Q: The target is the sulfur carrier protein ThiS: MQLTVNGEKKESQAKTIQALLDELGIESKVMAAAVNMNVIKKEQWENYKLEQNDKVEFLQFVGGGA

The starting binder is this nanobody: QVQLVESGGGLVQAGGSLRLSCAASGFGFKIIIMGWYRQAPGKQRELVAAINIDGDTQYADFVKGRFTISRGNAKNTVYLQMNSLSVEDTAVYYCATIVQDLRIRRFLQYWGQGTQVTVSS

Structure prediction before any mutation:
Amino acid sequence: MQLTVNGEKKESQAKTIQALLDELGIESKVMAAAVNMNVIKKEQWENYKLEQNDKVEFLQFVGGGA
Amino acid sequence: QVQLVESGGGLVQAGGSLRLSCAASGFGFKIIIMGWYRQAPGKQRELVAAINIDGDTQYADFVKGRFTISRGNAKNTVYLQMNSLSVEDTAVYYCATIVQDLRIRRFLQYWGQGTQVTVSS
């Protein structure tokens, strides 16, 4: 299915927020997730089903390096 | 717009403690994540600790259980309790937040101006 992840279009086979995080390899860095501007609690990420054209925002503080 | 005001920095002897505070003010936003960065002279800015709306926390490895981040629910305030301080903890500590701006429907990150922490041996 096609998703928008942090403003970038992405083709993904992930069906849940947790599966998308696993695909991206970023779970340890993400502190919050939102789908279509609705913040989804971490306890719900395994069961939250993604739909075609969902807009997903993964929120994290970026590390140093700057 | 969001303003972040840090307080609680200062001079402390090694082995001592400090508590940093950061208050967010403004309207039309919902705070999603708050946290602390630090930058020592000649070093890159680094994440120290973060806390989300559900109370989940992250700590940098160098914290080693010495610092505790917490959030004041009614005051849009975050605290960093810093114990067992050493000279290596000397830095400017910056408050940061990611908010949901309710008017423009965006997530935005804001920074404070920083507070100096100096640990003497």

How does it sit on the target?

A: All structures here, and every gain, loss or lack of change in binding, are computed estimates rather than measurements. Numbering runs sequentially along each chain, with no antibody scheme.

The target's loop residue Phe61 lies among the binder's Ile33, Tyr37, Leu47, Ala50, Ala96, Ile98 and Gln109. CDR2 covers Met31 on a target strand, while Phe107 in CDR3 spreads over the target's Ala34, Met37, Val39, Glu57 and Leu59. Hydrogen bonds to the target backbone supplement this largely hydrophobic interface. This design is our initial baseline.

Q: What does p.Ile33His/p.Arg105Val do?

A: It is predicted to be strongly deleterious, so the baseline stays. Ile33 in CDR1 ordinarily contacts the target's Met31, Ala32, Leu59 and Phe61, and Arg105 in CDR3 meets target Met37. The variant cannot be placed reliably. A polar histidine may suit that greasy patch poorly, but the two swaps cannot be separated here.

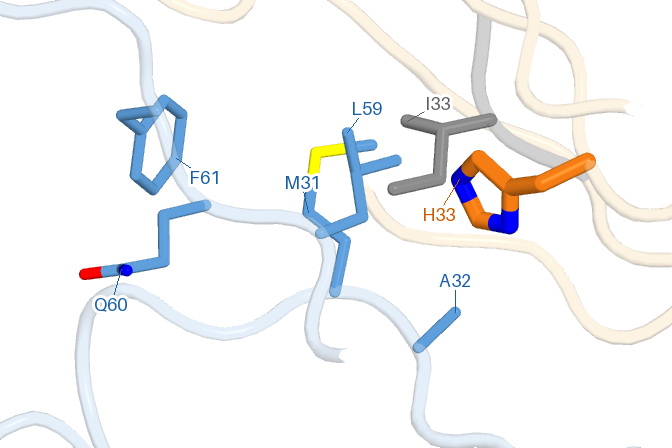
The p.Ile33His swap beside target Met31, Ala32, Leu59 and Phe61, with the old side chain gray, the new one orange and target residues blue. The close-ups each come from a single predicted structure, whose polar contacts are dashed; the text counts only contacts that most of the models share.

Q: What about p.Asp56Tyr?

A: This step is predicted to be neutral and is not kept. Asp56 in CDR2 only grazes the target's Met31 and Lys42. Tyrosine rests against both and hydrogen-bonds to Lys42, while binder Asp54 gains contact with target Lys41. The added contacts bring no clear predicted benefit.

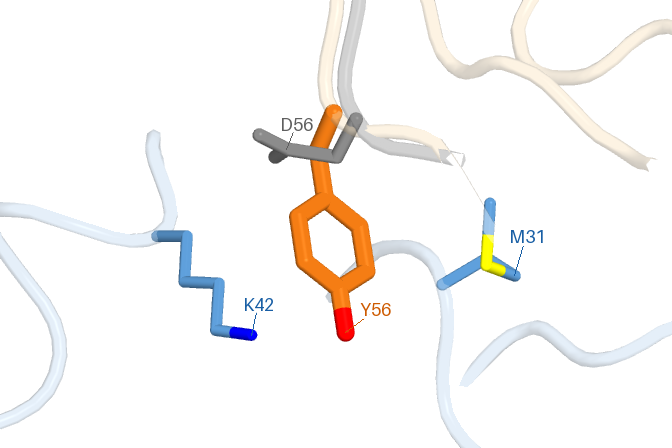
The p.Asp56Tyr swap with target Met31 and Lys42.

Q: How does p.Ala96Val fare?

A: Predicted affinity rises, and Val96 joins the baseline. Both side chains, at the base of CDR3, touch target Phe61, and valine's extra methyl groups plausibly fill the space beside the ring more snugly. Binder Gln109 gains a hydrogen bond to the backbone of target Val62 as binder Tyr37 loses its own. The binder's Ile32 and Leu47 also lose contact with target Leu59 and Phe61, respectively.

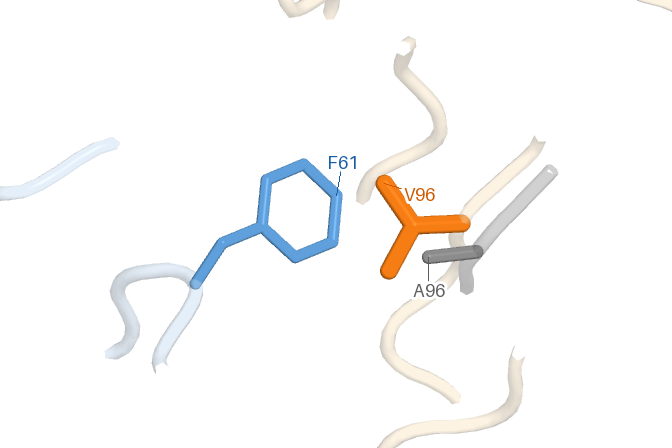
The p.Ala96Val swap beside target Phe61.

Q: And p.Ile98Val?

A: The variant is predicted to bind worse, so Ile98 stays. This CDR3 isoleucine spans the target's Leu59, Gln60 and Phe61, whereas valine, one carbon smaller, reaches only Phe61. The lost reach seems to outweigh new contacts made by the binder's Tyr37, Leu47 and Asn52.

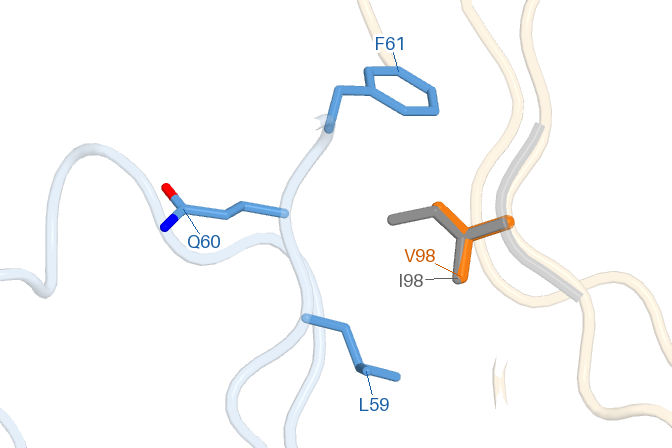
The p.Ile98Val swap with target Leu59, Gln60 and Phe61.

Q: What comes of p.Gln58Ile/p.Phe107Ile?

A: The pair is predicted to diminish binding and is dropped. In CDR2, Ile58 still touches target Met31 but cannot make glutamine's hydrogen bond to the backbone of target Ser28. In CDR3, Ile107 keeps the target's Met37, Glu57 and Leu59 but gives up Ala34 and Val39, which the broader ring covers. Either loss could be responsible.

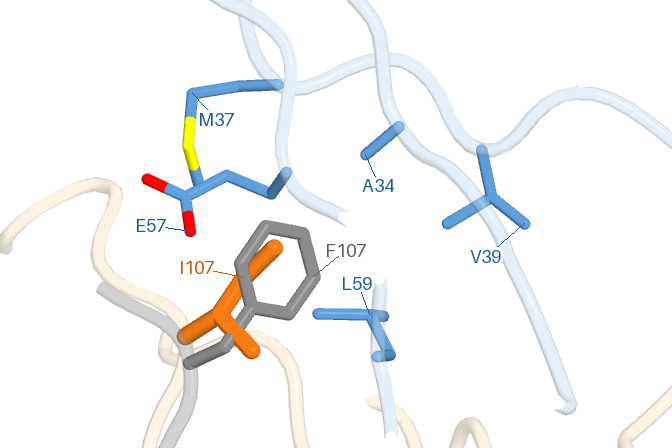
The p.Phe107Ile swap among target Ala34, Met37, Val39, Glu57 and Leu59.

Q: What does p.Asp56Tyr do with Val96 in place?

A: Predicted affinity is again about level, and the baseline keeps Asp56. Tyrosine once more turns a faint approach to target Met31 and Lys42 into fuller contact, with a hydrogen bond to Lys42. Perhaps that only repays the cost of displacing water from around the lysine.

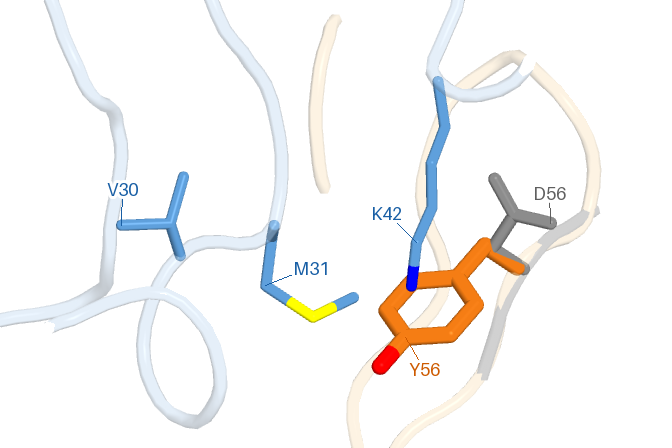
The p.Asp56Tyr swap near target Val30, Met31 and Lys42.

Q: How about p.Gly35Met?

A: Predicted affinity falls sharply, and the swap is discarded. Gly35 in CDR1 hardly meets target Phe61. Methionine touches the ring directly, but the binder's Ile33 and Tyr37 lose their contact with it. Having no side chain, glycine probably leaves room for Phe61 to settle among those neighbors.

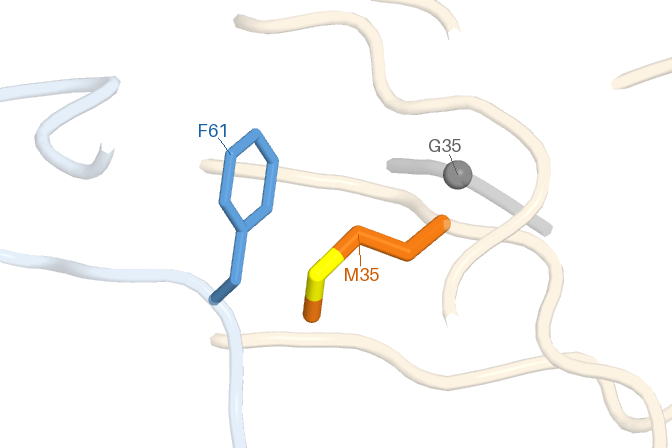
The p.Gly35Met swap beside target Phe61.

Q: What happens with p.Ile98Phe?

A: It is predicted to be deleterious, leaving the baseline unchanged. Phenylalanine reaches the same target residues as isoleucine, Leu59, Gln60 and Phe61, so the contacts alone do not explain the result. Taken with valine, it suggests that this site favors isoleucine's particular size and shape.

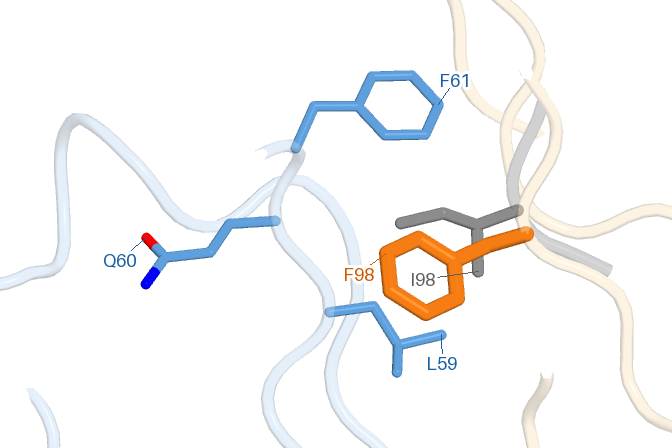
The p.Ile98Phe swap with target Leu59, Gln60 and Phe61.

Q: And p.Ile33Arg?

A: This variant is predicted to bind far worse and is set aside. It has no dependable modelled position on the target. The likely difficulty is putting a long, charged side chain where isoleucine meets the target's nonpolar Met31, Ala32, Leu59 and Phe61. That reading also fits the earlier pair containing His33.

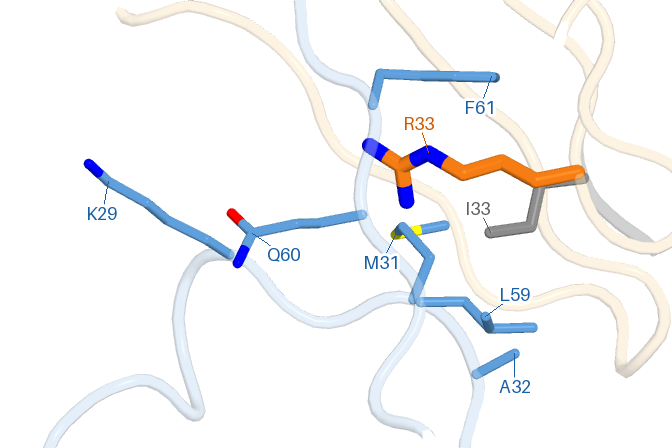
The p.Ile33Arg variant laid onto the earlier design's pose, near target Met31, Ala32, Leu59 and Phe61.

Q: What is the effect of p.Ile98Val/p.Phe107Arg?

A: It is predicted to diminish binding greatly, and neither swap is kept. No trustworthy bound arrangement emerges, so the new contacts are unknown. Val98 is already unfavorable alone, and Arg107 may add to the damage by replacing a ring that covers mostly hydrophobic target surface, even with target Glu57 nearby.

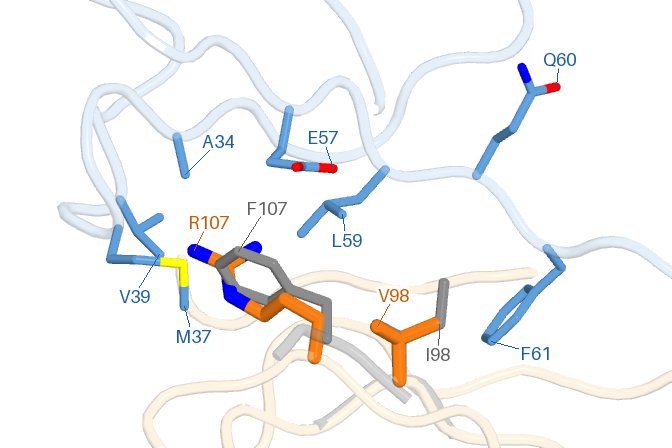
The p.Ile98Val/p.Phe107Arg variant laid onto the earlier design's pose, with target Met37, Val39, Glu57, Leu59 and Phe61.

Q: What about p.Ile53Phe?

A: This step is predicted to boost binding, and Phe53 joins Val96 in the baseline. Ile53 in CDR2 makes no consistent contact with the target, whereas phenylalanine lies against the target's loop residues Val39 and Lys41. The longer, flat side chain probably extends the interface by covering the valine and the hydrocarbon part of the lysine.

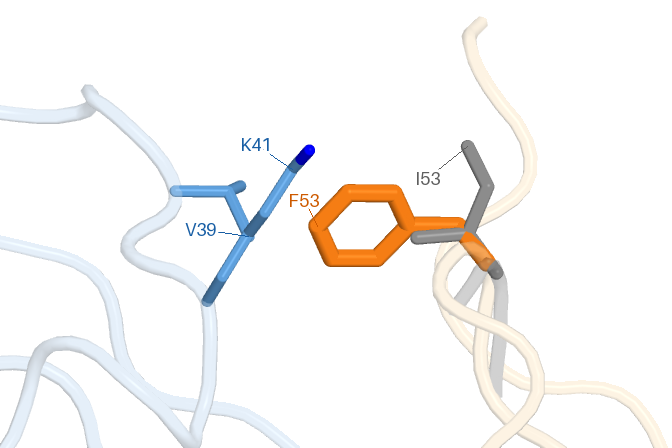
The p.Ile53Phe swap with target Val39 and Lys41.

Q: How does p.Ala50Ile turn out?

A: It is predicted to be highly deleterious, so Ala50 remains. In the baseline, this CDR2 alanine touches target Phe61. Isoleucine meets target Met31 instead, and binder Trp111 picks up target Gly64. The branched side chain may be too bulky to let Phe61 sit as before.

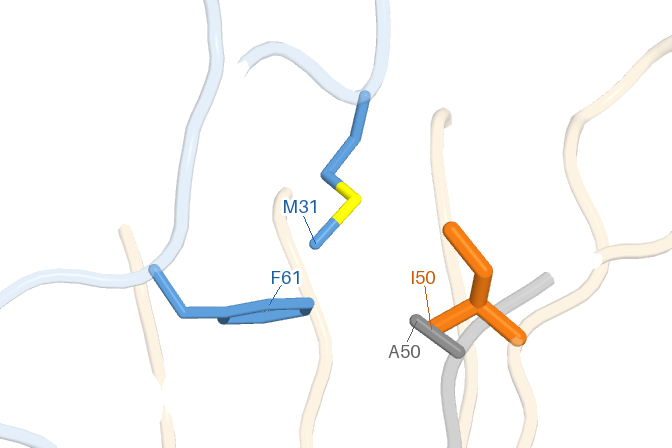
The p.Ala50Ile swap with target Met31 and Phe61.

Q: And p.Met34Ile?

A: Predicted binding is essentially unchanged, and the baseline keeps Met34. Either residue at this CDR1 position only brushes target Phe61, probably because the side chain faces the nanobody's own core.

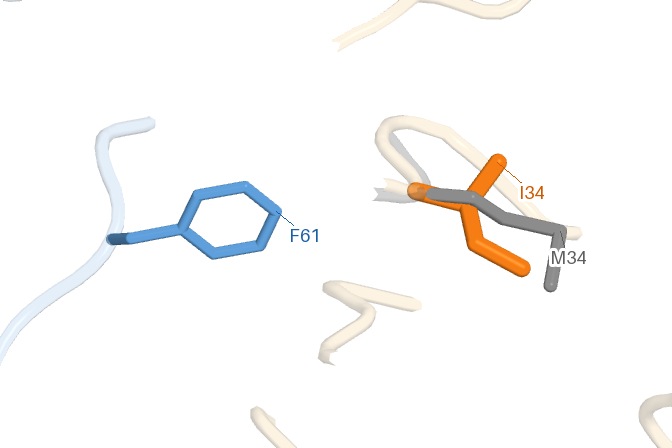
The p.Met34Ile swap near target Phe61.

Q: What does p.Asn52Thr/p.Asp56Tyr do?

A: The pair is predicted to be beneficial, and both CDR2 swaps enter the baseline. Asn52 hydrogen-bonds to the backbone of target Met31, whereas Thr52 nestles against that residue. Tyr56 contacts target Lys42, as Asp56 does by this stage. Binder Asp54 gains a hydrogen bond to the backbone of target Lys42, and binder Gln109 gains contact with target Val62, while binder Gln58 loses its bond to target Ser28.

Threonine's methyl group may suit the methionine. The earlier neutral results for Tyr56 point toward Thr52 or the combination, but no step isolates Thr52.

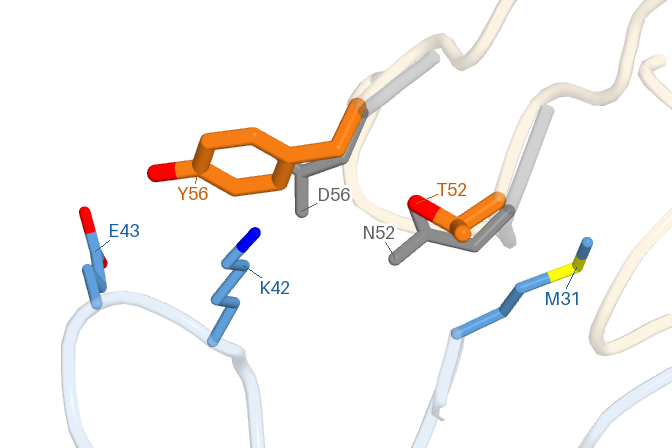
The p.Asn52Thr/p.Asp56Tyr swaps with target Met31, Lys42 and Glu43.

Q: How does p.Thr52Met/p.Tyr56Glu compare?

A: Predicted affinity falls, so Thr52 and Tyr56 stay. Met52 still meets target Met31, but Glu56 has no lasting target contact, despite a charge that could attract target Lys42. Binder Gln58 also loses target Met31, while binder Leu47 gains it and Phe61. The cost could come from the lost lysine contact, the added length at binder position 52, or both.

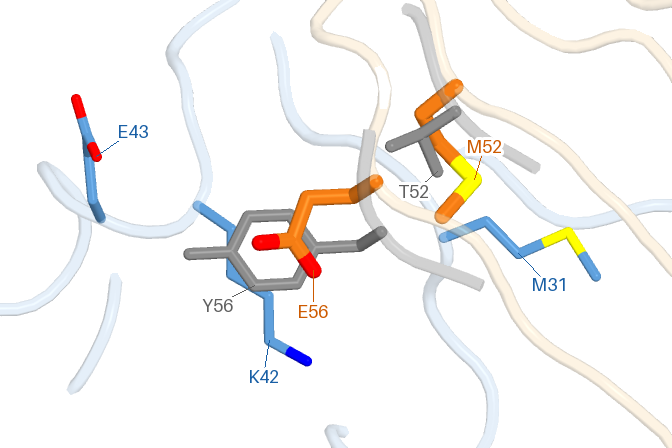
The p.Thr52Met/p.Tyr56Glu swaps with target Met31, Lys42 and Glu43.

Q: What happens with p.Gly35Leu?

A: The variant is predicted to bind much worse, and Gly35 is retained. Leucine presses against target Phe61, which glycine only skims. Binder Ile33 loses target Leu59 and Phe61, and binder Ala50 loses target Met31, although the binder's Ile32, Tyr37 and Leu47 gain contacts. As with methionine, filling this space appears to disturb the surrounding fit.

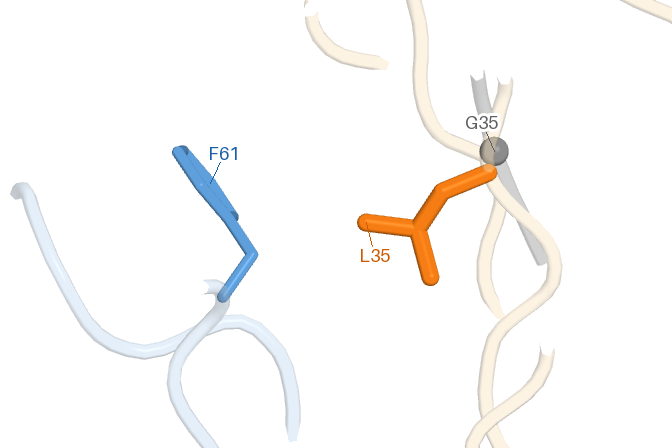
The p.Gly35Leu swap beside target Phe61.

Q: Which design comes out best overall?

A: The one carrying p.Asn52Thr/p.Ile53Phe/p.Asp56Tyr/p.Ala96Val. It is predicted to bind far better than the starting design, and its interface is modelled with confidence.

Its sequence is: QVQLVESGGGLVQAGGSLRLSCAASGFGFKIIIMGWYRQAPGKQRELVAAITFDGYTQYADFVKGRFTISRGNAKNTVYLQMNSLSVEDTAVYYCVTIVQDLRIRRFLQYWGQGTQVTVSS

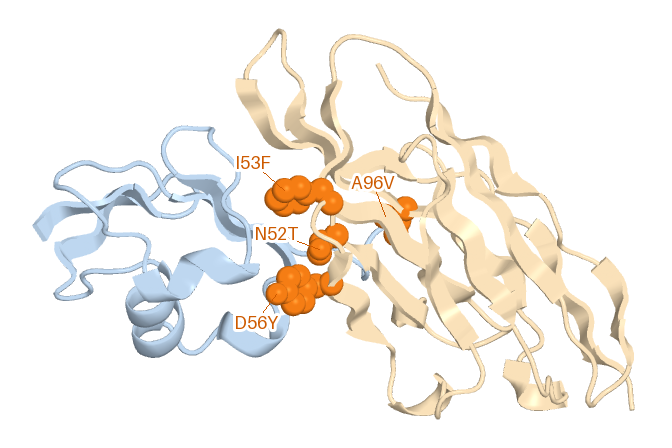
The whole final complex, with the target pale blue, the binder pale orange and the side chains that differ from the start as orange spheres.

Q: What does this target want from a binder?

A: The predictions favor a closely fitted hydrophobic pocket for target Phe61. On the binder, that means Ile33 and Ile98, which also reach target Leu59, valine at 96, and small residues at Gly35 and Ala50, with Tyr37 and Gln109 completing the surround.

Beyond the pocket, they favor aromatic coverage: binder Phe107 over the target patch around Met37 and Leu59, and binder Phe53 against target Val39 and Lys41. The binder's Thr52 and Tyr56 are favored together, against target Met31 and Lys42, though the tyrosine alone is predicted to be neutral.

They argue against bulk at binder positions 35 and 50, arginine at 33 and possibly at 107, and either valine or phenylalanine at 98. An added contact seems most useful when it extends the interface without crowding target Phe61.